Student: The target is a DUF4166 domain-containing protein from Actinomycetota: MQRSAPRETDAAPQLDGHWAVERRGGLLPPLIGVRKRIAGDRGVTVVGPLPGVPFRVHGLELRYEAPLSGFVDRLVPEVGGFSGRAFFHGFEYGTFALTKLERGERGVRS

The starting binder is a nanobody: QVQLVESGGGMVQPGGSLRLSCAASGFTFGSYGMSWVRRAPGKGPEWVSTITSGLGRIYYADSVKGRFTISRDNAKNTLYLQMNSLKPEDTALYYCARTYEYNGIPFPFEHWGQGTQVTVSS

A model of the two together, with the target as the first chain:
Amino acid sequence: MQRSAPRETDAAPQLDGHWAVERRGGLLPPLIGVRKRIAGDRGVTVVGPLPGVPFRVHGLELRYEAPLSGFVDRLVPEVGGFSGRAFFHGFEYGTFALTKLERGERGVRS
Amino acid sequence: QVQLVESGGGMVQPGGSLRLSCAASGFTFGSYGMSWVRRAPGKGPEWVSTITSGLGRIYYADSVKGRFTISRDNAKNTLYLQMNSLKPEDTALYYCARTYEYNGIPFPFEHWGQGTQVTVSS
């Protein structure tokens, strides 16, 4: 049980930040206002003021915790951010994009 | 315990219409969002449309906007999809699905039946 832990802290630093989520395909309904916040080996998916849905970062995988065990997002770098593939127990059910948001500095729109 | 049974599929010519139904049981139907998804032969699943619970907000995939209409009858525990102006690319096995939400974030679950086949060919 213990030997799988060492790579958890090796999450790519380029994932740190605040990300807008945009649906691209599959079974995903619209993801209006959905964001991801990532810091180190942890993050949350959040909409508005609601409590975030936590996940752990393992390389380019975002692994949700109970009660959402089995949901995993797999990220692929692309120009301007990442594409994401959403899986449930290994079954890909949707795709999305991540675009980095800036807070307290320059906004993407301004 | 959750059961979703799709019906109303069939073979139609391009430009034709079909109305799909989905009978739901085993849960409080009106409390959940509902979706239509489809799977063409040899392809992965594709989201088609969603109707939320409560106020009944409605969303469509770009490929079906203006042609398909999702609706629900909470008193009959039934979800519908009216499909007009059908095209060969609409050929697929159509499933209804319950949309799971956690803290406002949608997480689809694989609660669907065997589906109902729609075949659009000339």

Where do they meet?

Tutor: On a largely hydrophobic patch of strands and loops. Numbering runs sequentially along each chain, without an antibody scheme. The binder's framework residues Val37, Pro45, Trp47 and Trp112 gather around target Leu27. In its CDR3 loop, Ile105 lies against target Val34, Thr45, Val46, Val47 and Val53, and Phe107 against target Val53, Tyr64, Leu68 and Phe71. All structures and binding effects here are computed, not measured.

Student: The first trial is Pro106Leu. Would passing it over mean missing a better binder?

Tutor: Yes, it is predicted to bind better, and it becomes the working design. Leucine keeps proline's contact with target Pro29 but loses Leu31. Binder Asn103 shifts its hydrogen bond from the target backbone at Pro51 to Gly52, and Phe107 loses target Tyr64. The contacts don't explain the gain; perhaps removing proline's ring lets the loop relax.

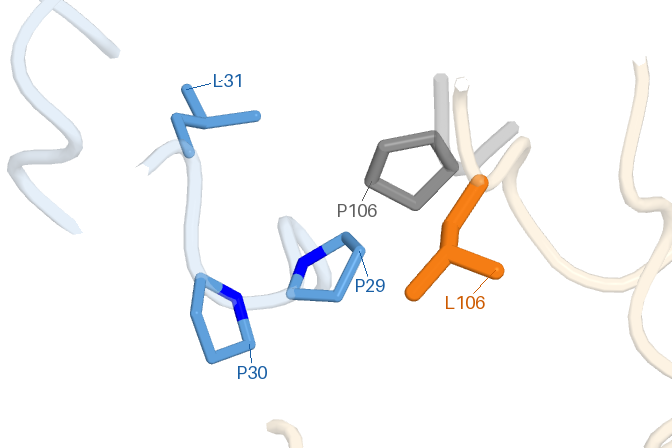
Pro106Leu, with the old side chain gray, the new one orange, and target Pro29, Pro30 and Leu31 blue. Each close-up shows one of several predicted models, with close polar atoms joined by dashes; a bond that most other predictions lack is treated as absent in the text.

Student: Does Phe109Pro impair binding?

Tutor: No, predicted binding is about the same, so the working design stands. Phe109 touches target Phe88 in the starting design but has no stable partner in this one, and proline finds none either.

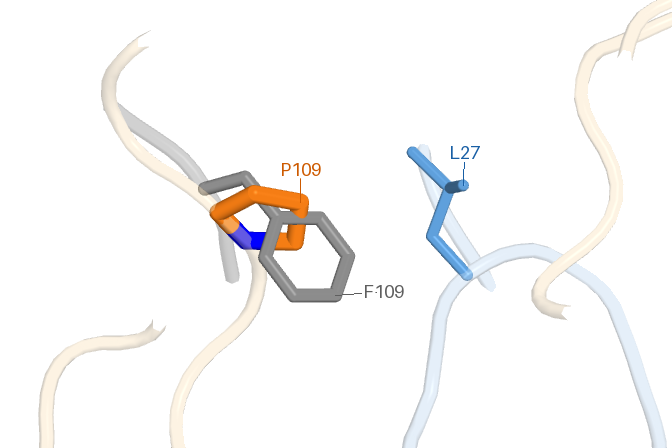
Phe109Pro beside target Leu27.

Student: Is binding impaired by Gly104Glu?

Tutor: Yes, in the prediction. Glycine only grazes target Val47 and Leu50. Glutamate rests against Leu50, while binder Phe107 regains target Tyr64 and Asn103 stops packing against target Gly52. A charge beside nonpolar residues may be costly, or the loop may need glycine's flexibility.

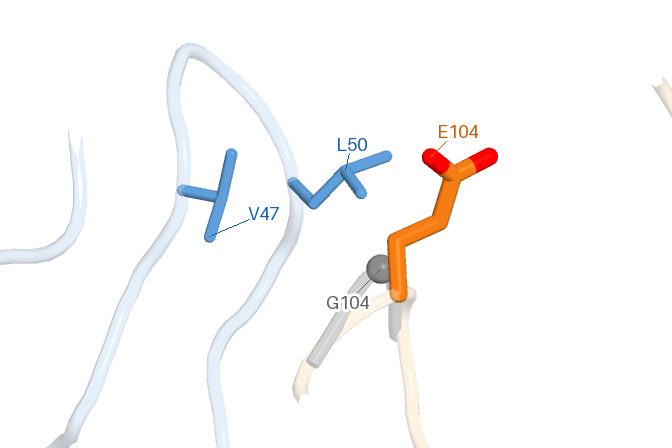
Gly104Glu with target Val47 and Leu50.

Student: Choose one label for Tyr59Ile, Asn103Tyr and Ile105Leu together: beneficial, detrimental or neutral.

Tutor: Detrimental, as modelled. Beforehand, Tyr59 in CDR2 touches target Pro30, Asn103 meets target Pro51 and Gly52, and Ile105 covers the valine-rich patch. The variant cannot be placed reliably, and no single substitution can take the blame.

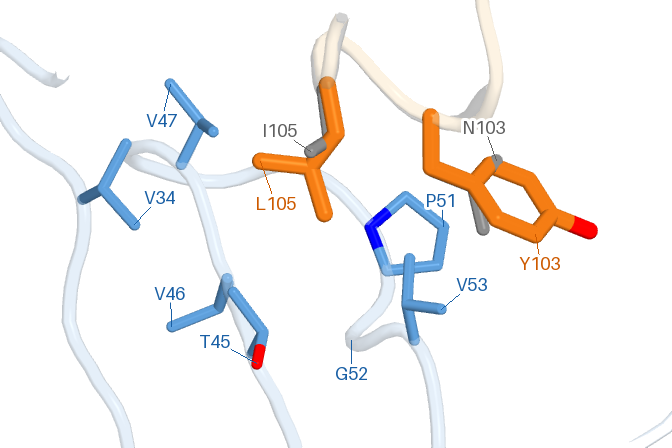
Ile105Leu and Asn103Tyr among target Val34, Val47, Pro51 and Val53.

Student: If Arg57Ile were made, would binding suffer?

Tutor: No, it is expected to hold steady. Neither side chain makes lasting contact with the target from this CDR2 position, which probably explains the indifference. Arg57 stays.

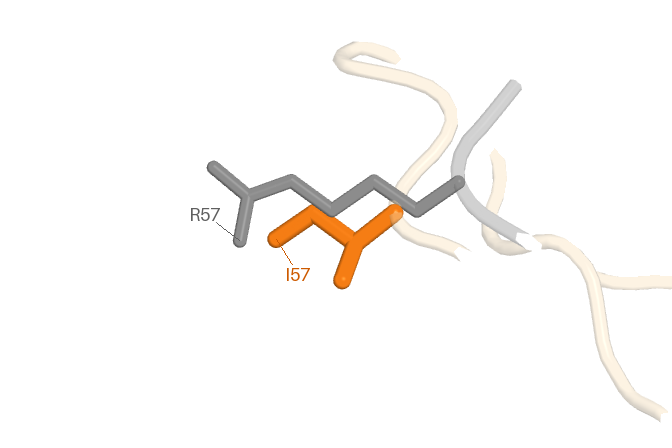
Arg57Ile, with no target residue close enough to draw.

Student: Would leaving Asn103Val off the panel mean missing a better binder?

Tutor: No, predicted binding declines sharply. Asparagine lies against target Pro51 and Gly52 and hydrogen-bonds to the Gly52 backbone; with valine, no dependable arrangement emerges. Valine's side chain cannot form that bond, which may be what positions the loop.

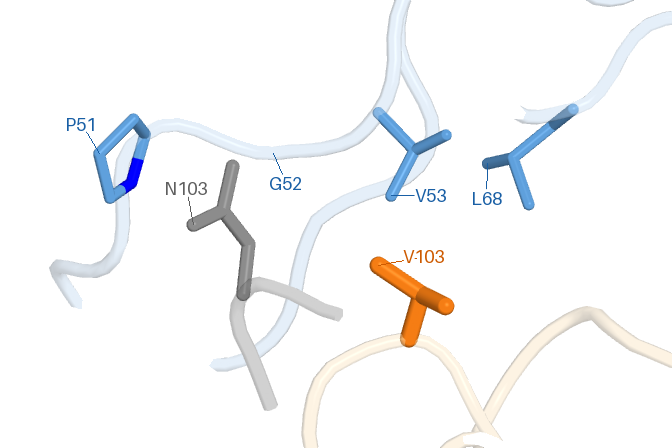
Asn103Val laid onto the earlier design's pose, near target Pro51, Gly52 and Val53.

Student: Does Tyr102Phe impair binding to the target?

Tutor: No, computed binding is left intact, though the substitution isn't adopted. Phenylalanine keeps target Val53 and Leu68 and adds Pro67, while binder Phe107 regains target Tyr64. The tyrosine hydroxyl seems dispensable.

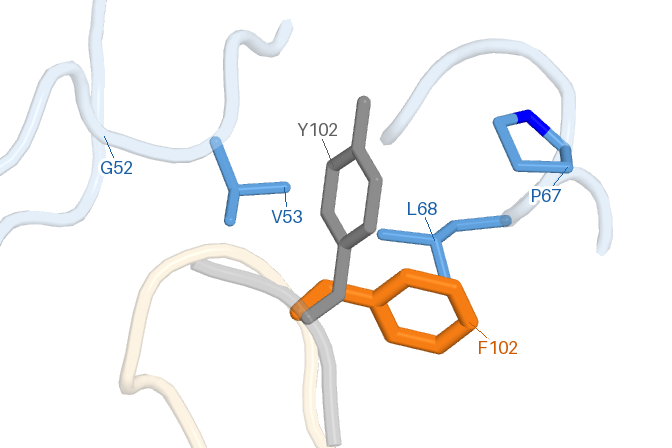
Tyr102Phe with target Val53, Pro67 and Leu68.

Student: Is binding impaired by Gly104Ile?

Tutor: Yes, severely, by prediction. Glycine's light touch on target Val47 and Leu50 gives way to an uncertain placement. Since both a greasy and a charged replacement do worse, I infer that glycine's small size or backbone freedom matters.

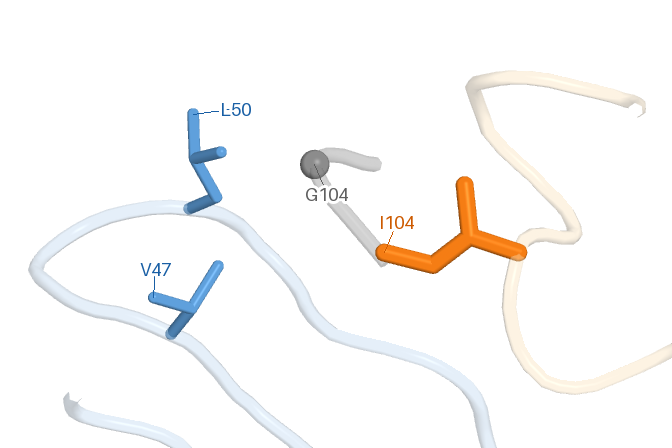
Gly104Ile laid onto the earlier design's pose, beside target Val47 and Leu50.

Student: Which label fits Phe107Asp: beneficial, detrimental or neutral?

Tutor: Strongly detrimental in the model. The ring sits against target Val53, Leu68 and Phe71, whereas the aspartate variant has no trustworthy fit. A short, charged side chain would probably lose that packing and resist burial.

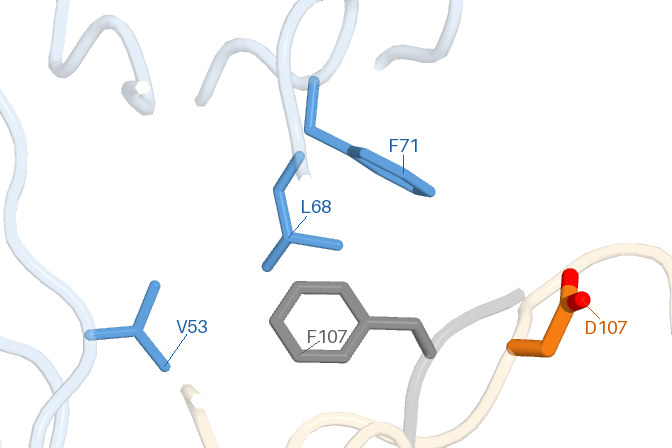
Phe107Asp with target Val53, Leu68 and Phe71.

Student: If Ile105Asp, Pro108Ala and Phe109Glu were made together, would binding suffer?

Tutor: Yes, predicted binding suffers greatly. Ile105 covers the valine-rich patch, Pro108 touches target Tyr93, and Phe109 has no regular partner; where their replacements sit is unclear. Putting a charge against those valines is a plausible cause, but this trial doesn't isolate it.

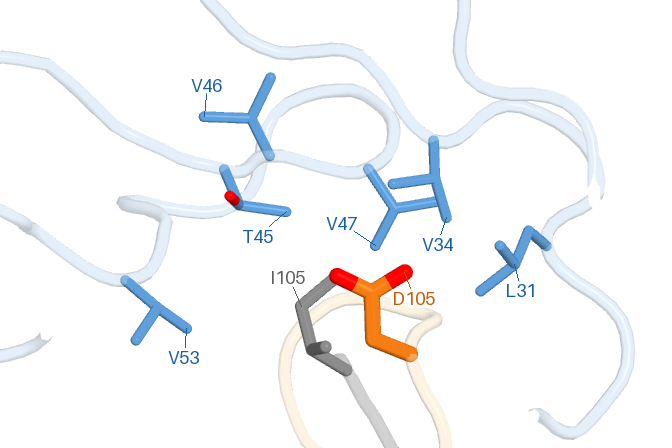
Ile105Asp laid onto the earlier design's pose, among target Val34, Thr45, Val46, Val47 and Val53.

Student: Would skipping the combination of Gly104Asp, Ile105Leu and Leu106Ile mean missing a better binder?

Tutor: No, modelled binding declines. The original residues run past target Leu50, the valines and Pro29, and the new contacts can't be established. Losing Gly104 fits the earlier setbacks, although altered branching at 105 or 106 could contribute.

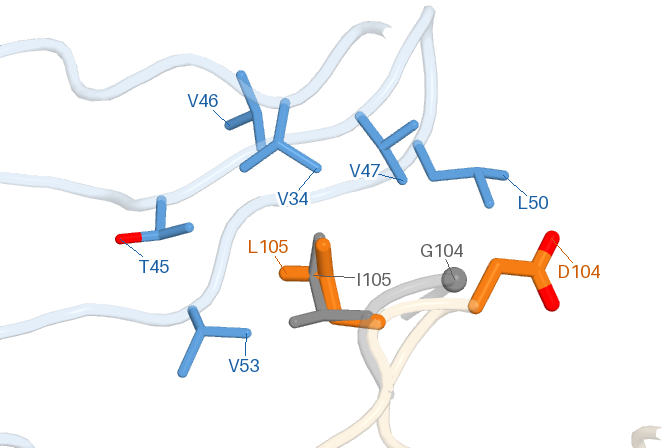
Ile105Leu and Gly104Asp with target Val34, Val47, Leu50 and Val53.

Student: Do Asn103Trp, Ile105Glu and Pro108Tyr together impair binding?

Tutor: Yes, the predicted loss is large, with no credible bound arrangement. The changes remove the amide that bonds to target Gly52, bring charge to the position facing the valines, and enlarge the residue beside target Tyr93. Their effects can't be separated.

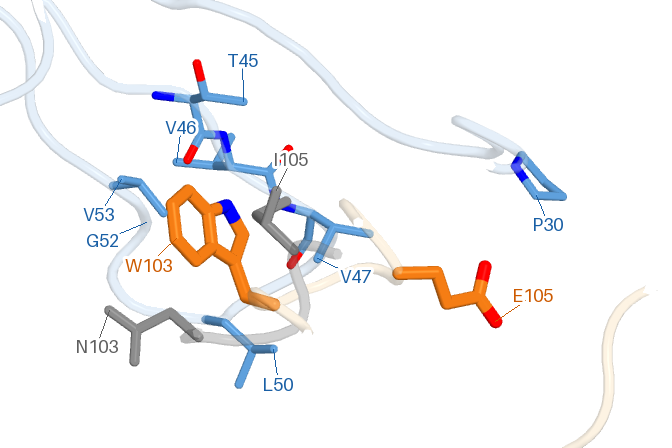
Asn103Trp and Ile105Glu laid onto the earlier design's pose, near target Thr45, Val47, Gly52 and Val53.

Student: Is binding impaired by Asn103Glu with Phe107Trp and Pro108Val?

Tutor: Yes, it is computed to be much weaker. The old residues engage target Gly52, Phe71 and Tyr93, among others; the new ones can't be located with confidence. Tryptophan may be too bulky, but losing Asn103 could be enough by itself.

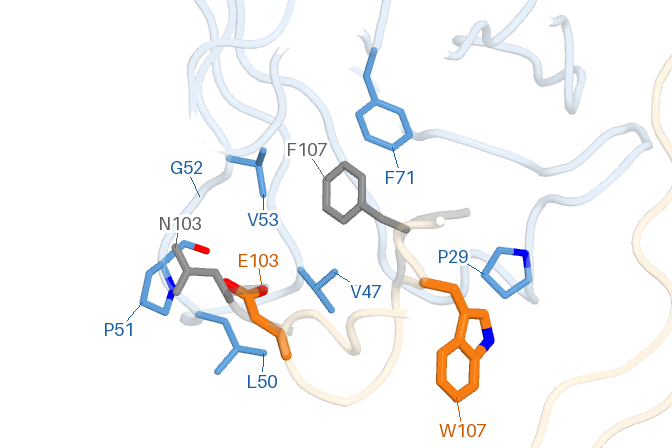
Asn103Glu and Phe107Trp with target Pro51, Gly52, Val53 and Phe71.

Student: Is Phe109Met beneficial, detrimental or neutral?

Tutor: Neutral in the prediction, so the working design is unchanged. Like phenylalanine and proline, methionine forms no persistent target contact, suggesting that this side chain matters little in the present loop.

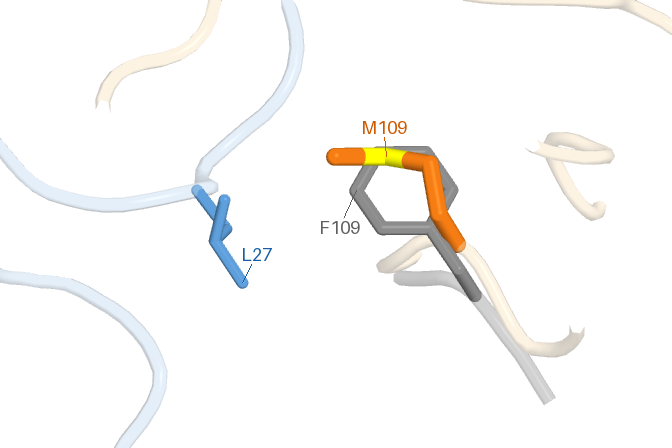
Phe109Met beside target Leu27.

Student: If Tyr102Arg, Pro108Gly and Phe109Pro were made together, would binding suffer?

Tutor: No, predicted binding improves greatly, and all three enter the working design. Arg102 keeps target Val53 and Leu68 and adds Pro67, plausibly using its long hydrocarbon stem. Gly108 replaces proline's packing against target Tyr93 with a backbone hydrogen bond to it, and Pro109 now reaches target Leu27 and Tyr93. Binder Asn103 bonds to the target's Pro51 backbone again and trades packing against Gly52 for Val53, while Phe107 recovers target Tyr64.

Phe109Pro alone is neutral, so the gain needs at least one of its companions. Perhaps a flexible glycine beside a rigid proline reshapes the loop, but no substitution earns individual credit.

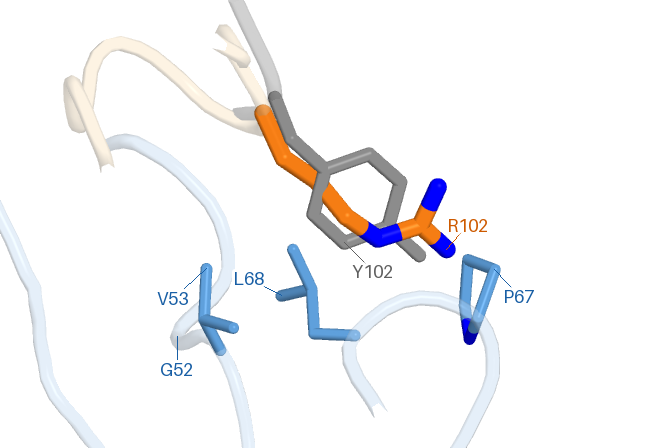
Tyr102Arg with target Val53, Pro67 and Leu68.

Student: Would omitting Arg102Gly mean missing a better binder?

Tutor: No, expected binding falls steeply. Arginine lies along target Val53, Pro67 and Leu68, whereas glycine merely brushes Val53. Tyrosine, phenylalanine and arginine all serve here, so the position seems to need a side chain large enough to cover that surface.

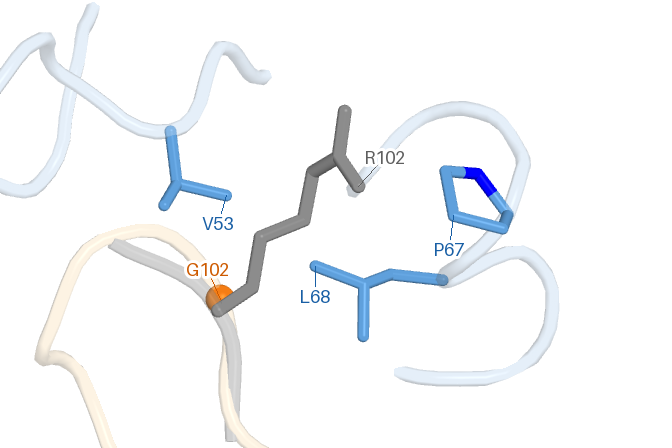
Arg102Gly with target Val53, Pro67 and Leu68.

Student: Does Thr99Val impair binding?

Tutor: No, it improves predicted binding and joins the working design. Threonine hardly reaches target Pro29, while valine settles against it. Exchanging a hydroxyl for a methyl preserves the shape and probably suits proline's nonpolar ring better.

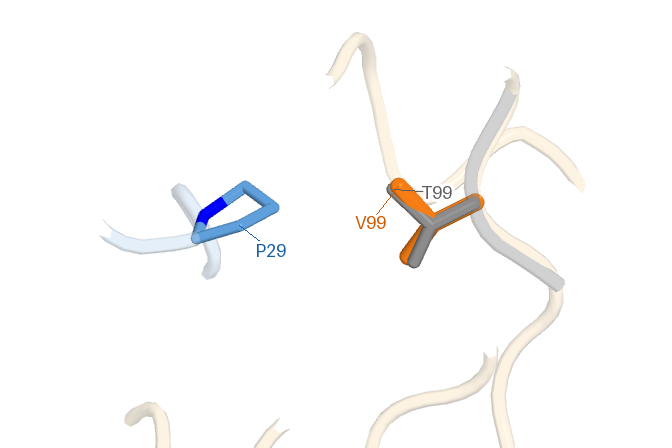
Thr99Val beside target Pro29.

Student: Which design comes out best overall?

Tutor: The one carrying Thr99Val, Tyr102Arg, Pro106Leu, Pro108Gly and Phe109Pro. It is predicted to bind far better than the start, with a confidently modelled interface. Its sequence is: QVQLVESGGGMVQPGGSLRLSCAASGFTFGSYGMSWVRRAPGKGPEWVSTITSGLGRIYYADSVKGRFTISRDNAKNTLYLQMNSLKPEDTALYYCARVYERNGILFGPEHWGQGTQVTVSS

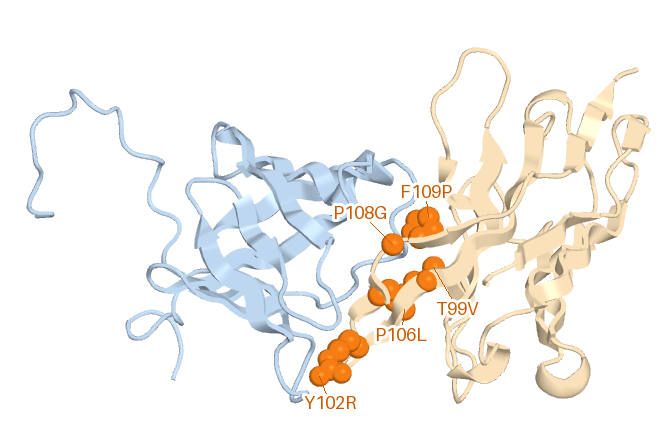
The whole final complex, with the target pale blue, the binder pale orange and the side chains that differ from the start as orange spheres.

Student: So what does this target want from a binder?

Tutor: The predictions favor nonpolar packing supported by a few hydrogen bonds involving backbone. In CDR3, that means hydrophobic Ile105 on the target's valine-rich patch, aromatic Phe107 against target Val53, Tyr64, Leu68 and Phe71, and aliphatic Val99 and Leu106 at target Pro29. They favor Asn103's amide for bonding to the target backbone, glycine at 104, and a large side chain at 102, best seen as arginine combined with Gly108 and Pro109 beside target Tyr93. Framework Val37, Pro45 and Trp47 hold target Leu27, though no trial tests them.

They disfavor replacing Gly104, losing the amide at 103, stripping the side chain from 102 or putting aspartate at 107. Acidic residues at 105 also look unfavorable, although that evidence comes only from combined substitutions.